Mutating a minibinder against a DUF2380 protein

The target is a DUF2380 domain-containing protein from Gammaproteobacteria, and the sequence used may be a single domain of it. Its site consists of strands, an adjoining loop and a nearby helical lysine.

Target sequence: MKSNIIGLSILLIATLTYAFDKTISVLDFELTDTTIKINDVQEKIRTQSIQPLLAQALTKLGYKIIPVDHQLQNKANQGVGYLQSHPDVVAELGRKIGVDYVIVGRLHKPSYLFAYIIARVIDVKQTKLIARHVVEAKGRSMQATQKSIPNLAMKIVQTIQN

Starting sequence of the 73-residue binder: DNKFIEAAERFLEEVENGDYDIEEVEAGMEHMMRKFFKHMVKKLENGEEEEVTEEEIEFEALMYAIYDAAMSQ

The strands contribute Arg106, His108, Tyr116, Ile118 and Arg132 through Glu136, the loop runs from Pro110 to Phe114, and the lysine is Lys155. All structures and binding outcomes here are computed predictions, not measurements. Each trial is compared with the parent sequence, the best design so far.

Trial 1 makes F37A/T53D, in the binder's second and third helices respectively. The starting design has no reliable pose, so neither old residue has known contacts. The predicted verdict is a gain, and this becomes the parent sequence. Ala37 lies against the target's Phe114 and Glu136, while Asp53 makes no lasting contact. A smaller residue at 37 may let the helix settle closer, but the two mutations are not tested separately.

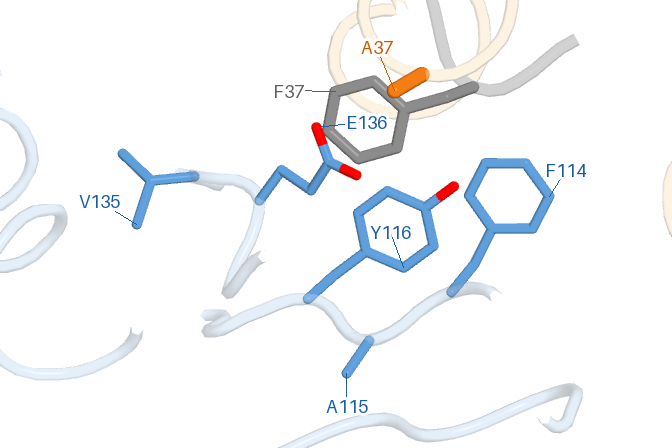
F37A near target Phe114, Tyr116 and Glu136, with the old side chain gray, the new one orange and target residues blue. The close-ups each come from a single predicted structure, whose polar contacts are dashed; the text follows the consensus of the predictions, so the two can differ.

Trial 2, Y64L, replaces a third-helix tyrosine that rests on the target's Leu113. With leucine in place, the binder is predicted to bind about as before, and the parent stays. Leu64 makes no steady contact, suggesting that the tyrosine's packing adds little overall.

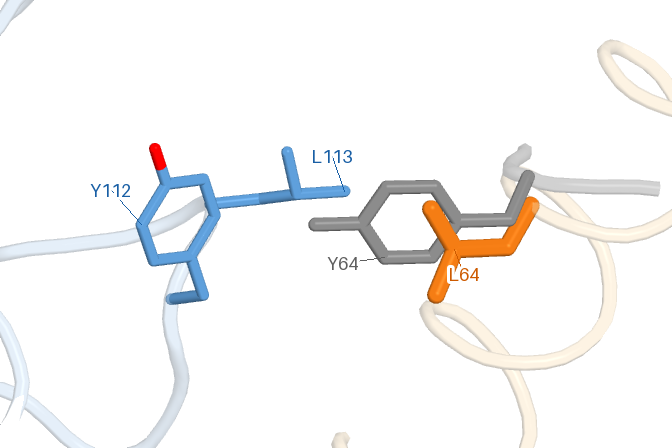
Y64L beside target Tyr112 and Leu113.

Trial 3 is E45L/E56G. Glu45, in the second helix, packs against the target's His133 and Val134, hydrogen bonds to the Val134 backbone and forms a salt bridge with Lys155. Glu56, in the third, touches the target's Pro110 and Phe114 and hydrogen bonds to Ser111. As a result of these mutations, predicted affinity decreases. No dependable pose remains. Neither new side chain can make those polar bonds, and glycine may also weaken the helix.

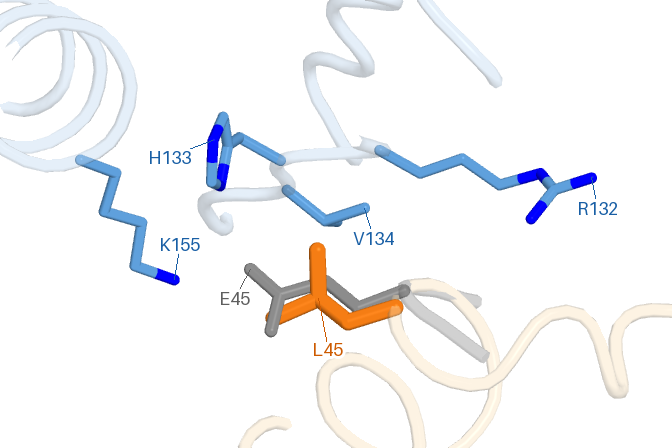
E45L overlaid on the earlier pose, by target His133, Val134 and Lys155.

Trial 4, L44F/E56D, shortens Glu56 and enlarges Leu44, a second-helix residue nestled among the target's His108, Tyr116, Ile118 and Val134. The computed verdict is neutral, so neither is kept. Phe44 meets the same partners, and Asp56 keeps the glutamate's contacts while adding a hydrogen bond to Tyr116. Elsewhere, binder Asp53 reaches His108 and Pro110 and binder Glu60 packs on Tyr112, while binder Met63 leaves Leu113. Both replacements preserve the original chemistry, which probably explains the tolerance.

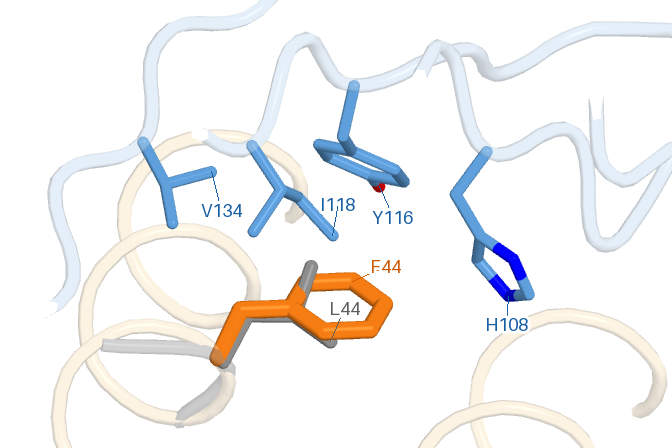
L44F among target His108, Tyr116, Ile118 and Val134.

Trial 5, E45S, changes only the glutamate that bonds to the target's Val134 and Lys155. Carrying serine, the binder is expected to bind more loosely. Its pose becomes uncertain. This isolates Glu45 as important, probably because a short, neutral side chain can neither span the distance nor pair with the lysine's charge.

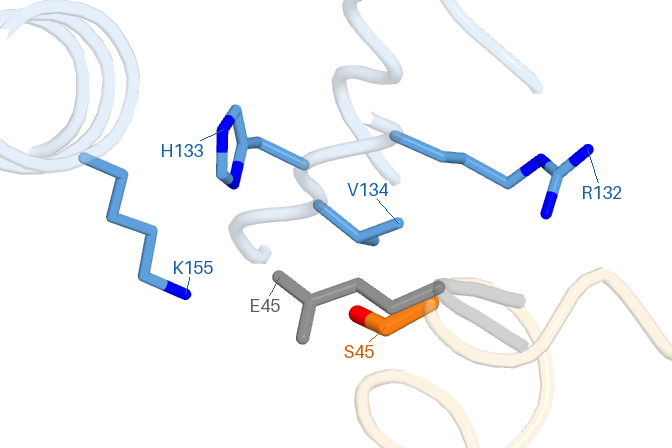
E45S near target His133, Val134 and Lys155.

Trial 6, E45M/E60I, changes that same anchor along with Glu60. This third-helix glutamate lies against the target loop, hydrogen bonding to Ser111 and the backbone of Tyr112 and Leu113. Predicted affinity falls sharply as a result. No convincing pose emerges. Hydrophobic side chains are likely poor substitutes where carboxylates accepted hydrogen bonds, though Glu60's share of the loss is unknown.

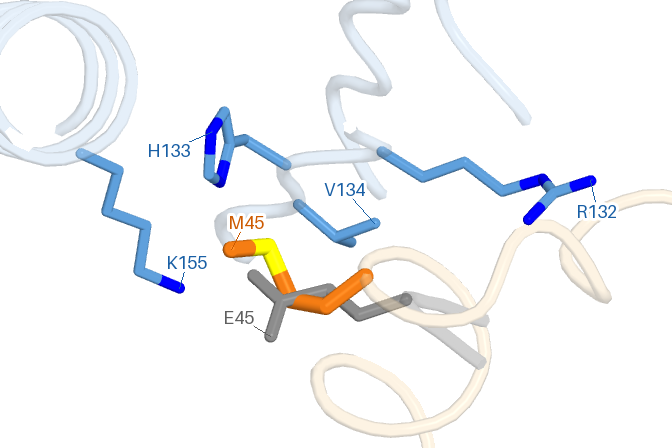
E45M overlaid on the earlier pose, by target His133, Val134 and Lys155.

Trial 7, L44E/E56P, alters the leucine beside the target's Ile118 and Val134 and the glutamate bonded to Ser111. The modelled verdict is a large loss. The binder cannot be placed reliably. Burying a charge in a mostly hydrophobic patch, or putting proline in a helix, could each be responsible.

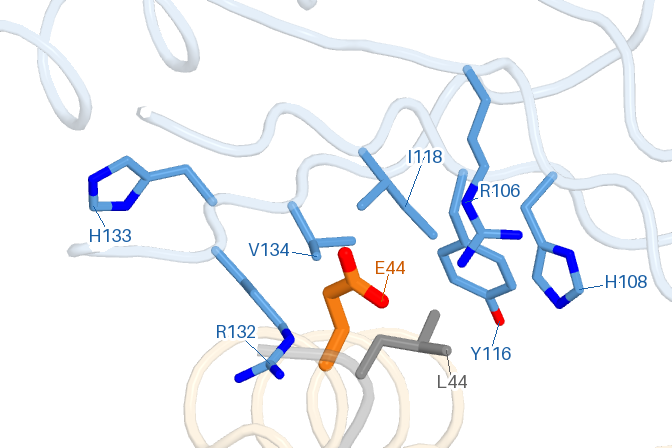
L44E overlaid on the earlier pose, among target His108, Tyr116, Ile118 and Val134.

Trial 8, E45P/E60D, revisits the glutamates that hold the target's Lys155 and its loop backbone. With this pair, the binder is predicted to bind much more loosely. Again the pose is unresolved. Proline removes the salt bridge and may distort the helix, so the result cannot show whether the shorter acid at 60 would suffice.

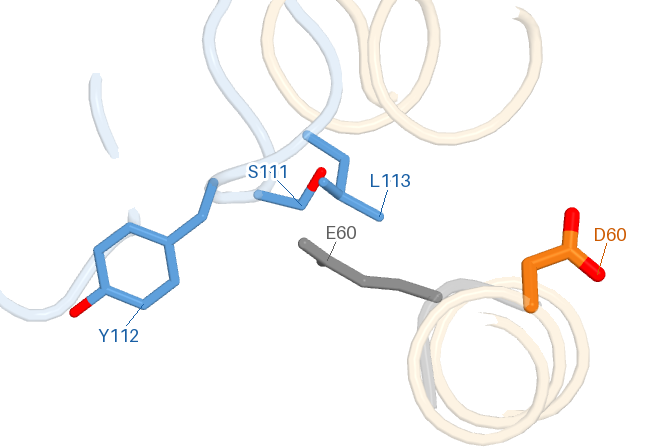
E60D overlaid on the earlier pose, beside target Ser111, Tyr112 and Leu113.

Trial 9 is M33V/L44W. Met33, in the second helix, touches the target's Leu113 and Phe114, while Leu44 covers the patch around Ile118. Following these mutations, computed affinity drops steeply. There is no trustworthy pose. Tryptophan may overfill a space that accepts phenylalanine, or valine may fall short of the loop.

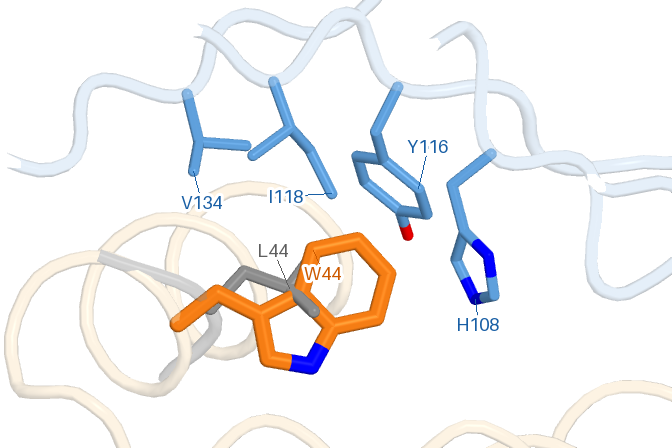
L44W among target His108, Tyr116, Ile118 and Val134.

Trial 10, Y64F, removes the hydroxyl from the ring resting on the target's Leu113. The predicted verdict is a gain, and Phe64 joins the parent sequence. The ring still touches Leu113, while binder Met63 no longer does. The contacts do not explain the improvement, though a less polar ring may suit its leucine neighbor.

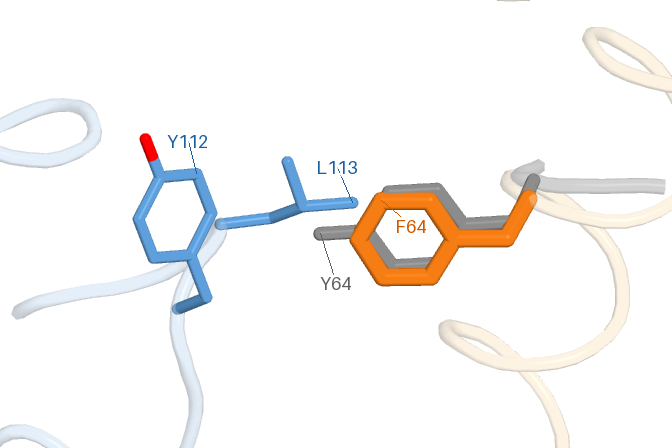
Y64F beside target Tyr112 and Leu113.

Trial 11, A37S/F64W, changes the alanine against the target's Phe114 and Glu136 and the ring on Leu113. With both in place, the binder is expected to bind much as before, and the parent is retained. Ser37 adds a hydrogen bond to Glu136, and Trp64 extends to Tyr112. Additional contacts need not help, perhaps because they displace favorable interactions with water.

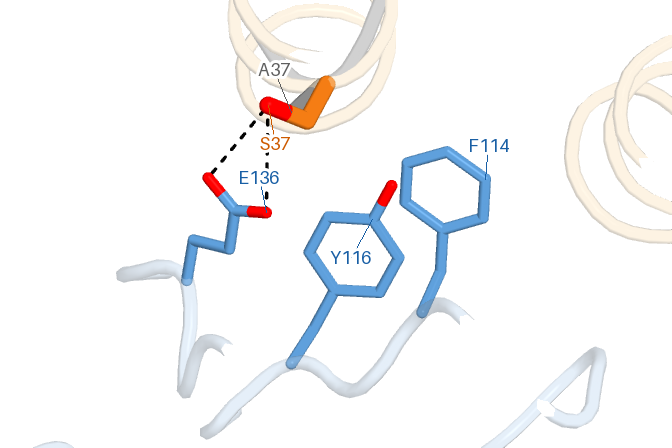
A37S near target Phe114, Tyr116 and Glu136.

Trial 12, E49F, replaces a third-helix glutamate that forms a salt bridge with the target's Arg106. As a result, predicted affinity decreases. Phe49 leans on His108 instead, which apparently does not repay the lost charge pair.

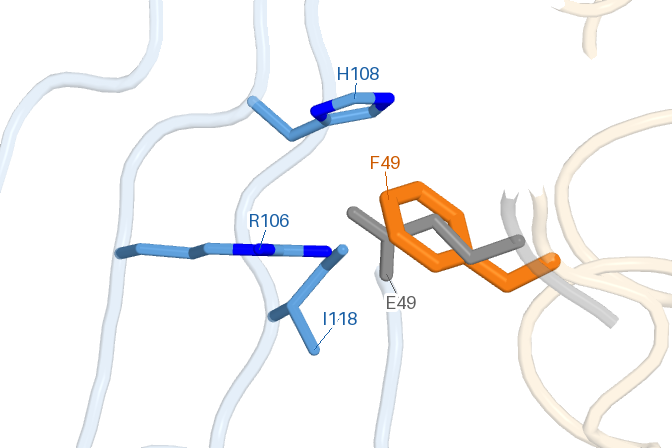
E49F near target Arg106, His108 and Ile118.

Trial 13 is H39E/E56N. His39, in the second helix, has no stable target contact, and Glu56 touches the target's Pro110, Ser111 and Phe114. The computed verdict is a large gain, and both mutations enter the parent sequence. Glu39 also stays clear of the target. Asn56 keeps Pro110 and Phe114, gives up the Ser111 bond, and both packs against and hydrogen bonds to Tyr116. Binder Glu49 now engages His108, and binder Asp53 touches Pro110. A neutral amide may suit this ring-lined spot better than an acid, since Asp56 also bonded to Tyr116 in a variant showing no gain. An indirect contribution from Glu39 remains possible.

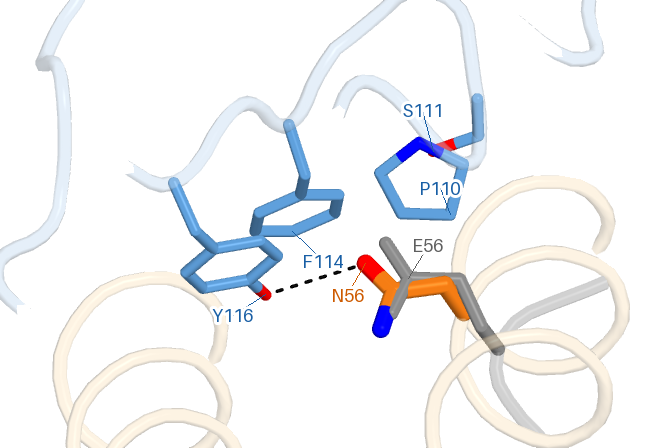
E56N among target Pro110, Ser111, Phe114 and Tyr116.

Trial 14, M33Q/E49Q, changes the methionine on the target's Leu113 and Phe114 and the glutamate holding Arg106 and His108. With two glutamines, the binder is predicted to bind far more loosely. The pose shifts, Gln33 keeps only Phe114, and Gln49 loses steady contact. Similar shape probably cannot replace hydrophobicity at one position or charge at the other, although their effects are not separated.

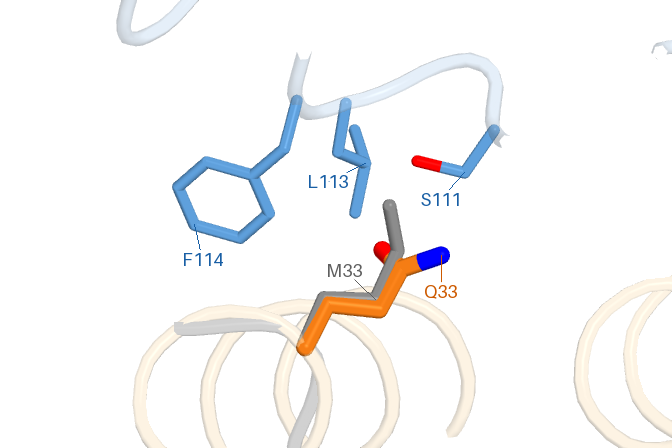
M33Q near target Ser111, Leu113 and Phe114, with the old binder overlaid on the new pose.

Trial 15, F36H, swaps a second-helix ring that packs against the target's Phe114. Modelled affinity decreases greatly as a result. His36 makes no lasting contact, and other links go too: binder Met33 to Leu113, Ala37 to Glu136, and the hydrogen bond from Glu49 to His108. The hydrophobic ring seems to help seat the wider interface.

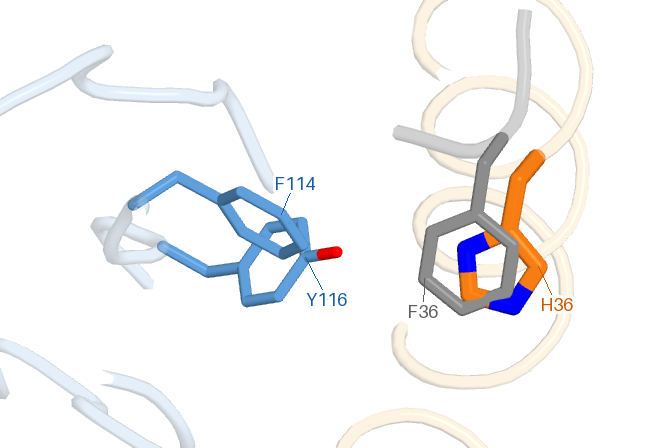
F36H near target Phe114 and Tyr116.

Trial 16, N46H, changes a second-helix residue that only grazes the target's Arg132. The predicted verdict is neutral, leaving the parent unchanged. His46 is equally peripheral, which likely explains the tolerance, although binder Glu49 loses its hydrogen bond to His108.

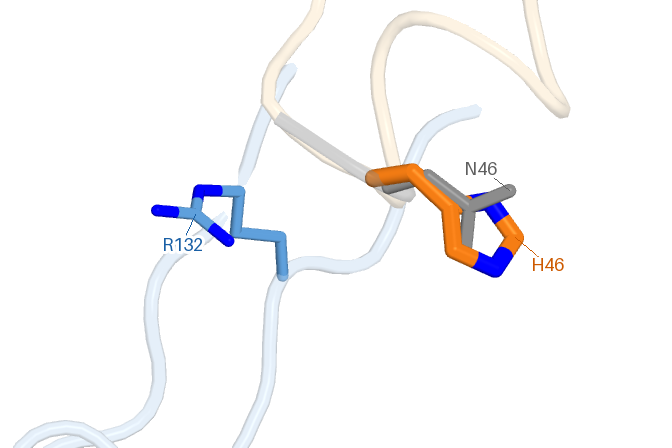
N46H beside target Arg132.

Trial 17 is A37H/D53Y. Ala37 sits against the target's Phe114 and Glu136, while Asp53 now hydrogen bonds to His108 and touches Pro110. Given these mutations, the binder is expected to bind much more weakly. His37 adds a hydrogen bond to Tyr116, and Tyr53 trades His108 for the target's Thr34. Binder Glu49 also loses His108, and Met33 loses Leu113. Either larger side chain may be wedging the surfaces apart.

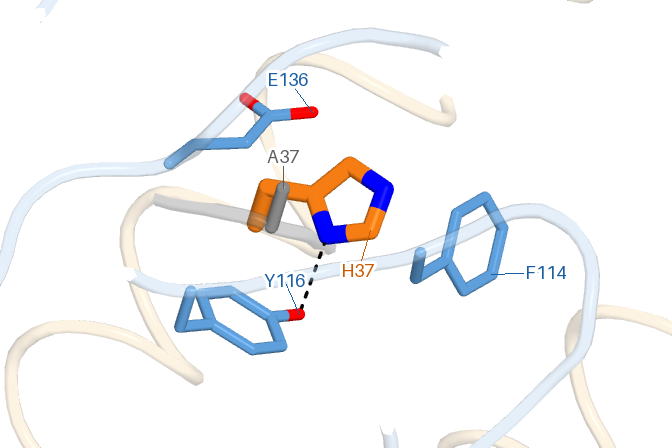
A37H near target Phe114, Tyr116 and Glu136.

Trial 18, F36G, removes the side chain that lies on the target's Phe114. In consequence, predicted affinity falls sharply. No reliable pose survives. Together with the histidine result, this suggests a need for hydrophobic bulk here, though glycine may also loosen the helix.

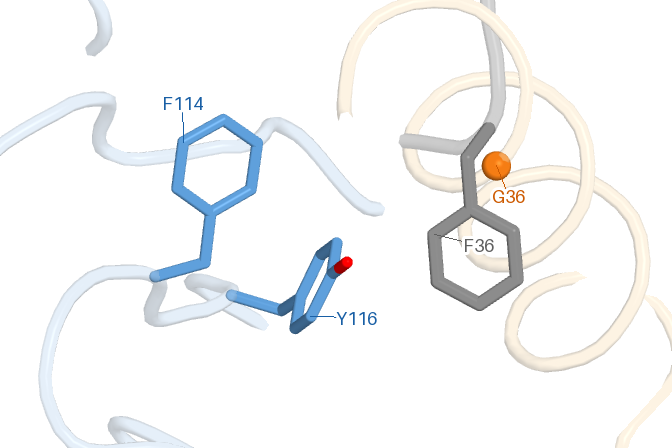
F36G near target Phe114 and Tyr116.

Trial 19 is V41I/N46Y. Val41, in the second helix, fits against the target's Tyr116, Val134 and Val135, and Asn46 skims Arg132. The computed verdict is a large loss. The pose is undetermined. Since histidine is tolerated at 46, crowding by isoleucine is plausible, but the larger tyrosine could also be responsible.

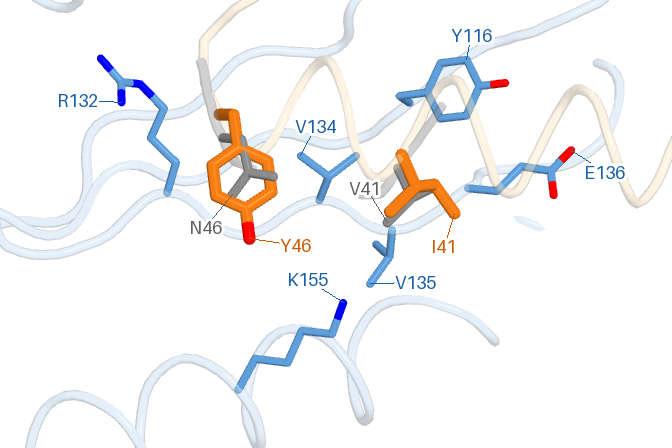
V41I/N46Y near target Tyr116, Arg132, Val134 and Val135.

The best design overall comes from trial 13 and carries F37A/H39E/T53D/E56N/Y64F. It has a confidently modelled interface and is predicted to bind far better than the start.

Final sequence: DNKFIEAAERFLEEVENGDYDIEEVEAGMEHMMRKFAKEMVKKLENGEEEEVDEENIEFEALMFAIYDAAMSQ

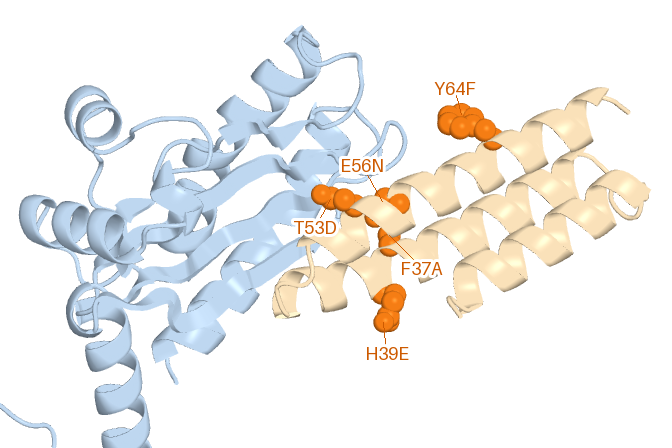
The final complex, with the target pale blue, the binder pale orange and side chains that differ from the start as orange spheres.

Against this target, the predictions favor a close-fitting hydrophobic face flanked by acids. Binder Met33, Phe36, Phe59 and Phe64 cover the target's Leu113 and Phe114, while binder Met40, Val41 and Leu44 cover the strands around Tyr116 and Val134. Position 37 appears to need a small side chain, and 44 accepts leucine or phenylalanine. Asparagine at 56, facing Tyr116, belongs to the most favored combination, along with glutamate at 39.

Among the acids, single mutations support keeping binder Glu45 for the target's Lys155 and Val134 backbone, and Glu49 for Arg106. Glu60 at the loop backbone and Asp53 at His108 also look useful, though neither is tested alone. The predictions argue against removing these charges or replacing Phe36 with something small or polar. Less certainly, because the mutations come in pairs, they disfavor bulk at 37, 41 or 53, charge or tryptophan at 44, and proline or glycine in the contacting helices.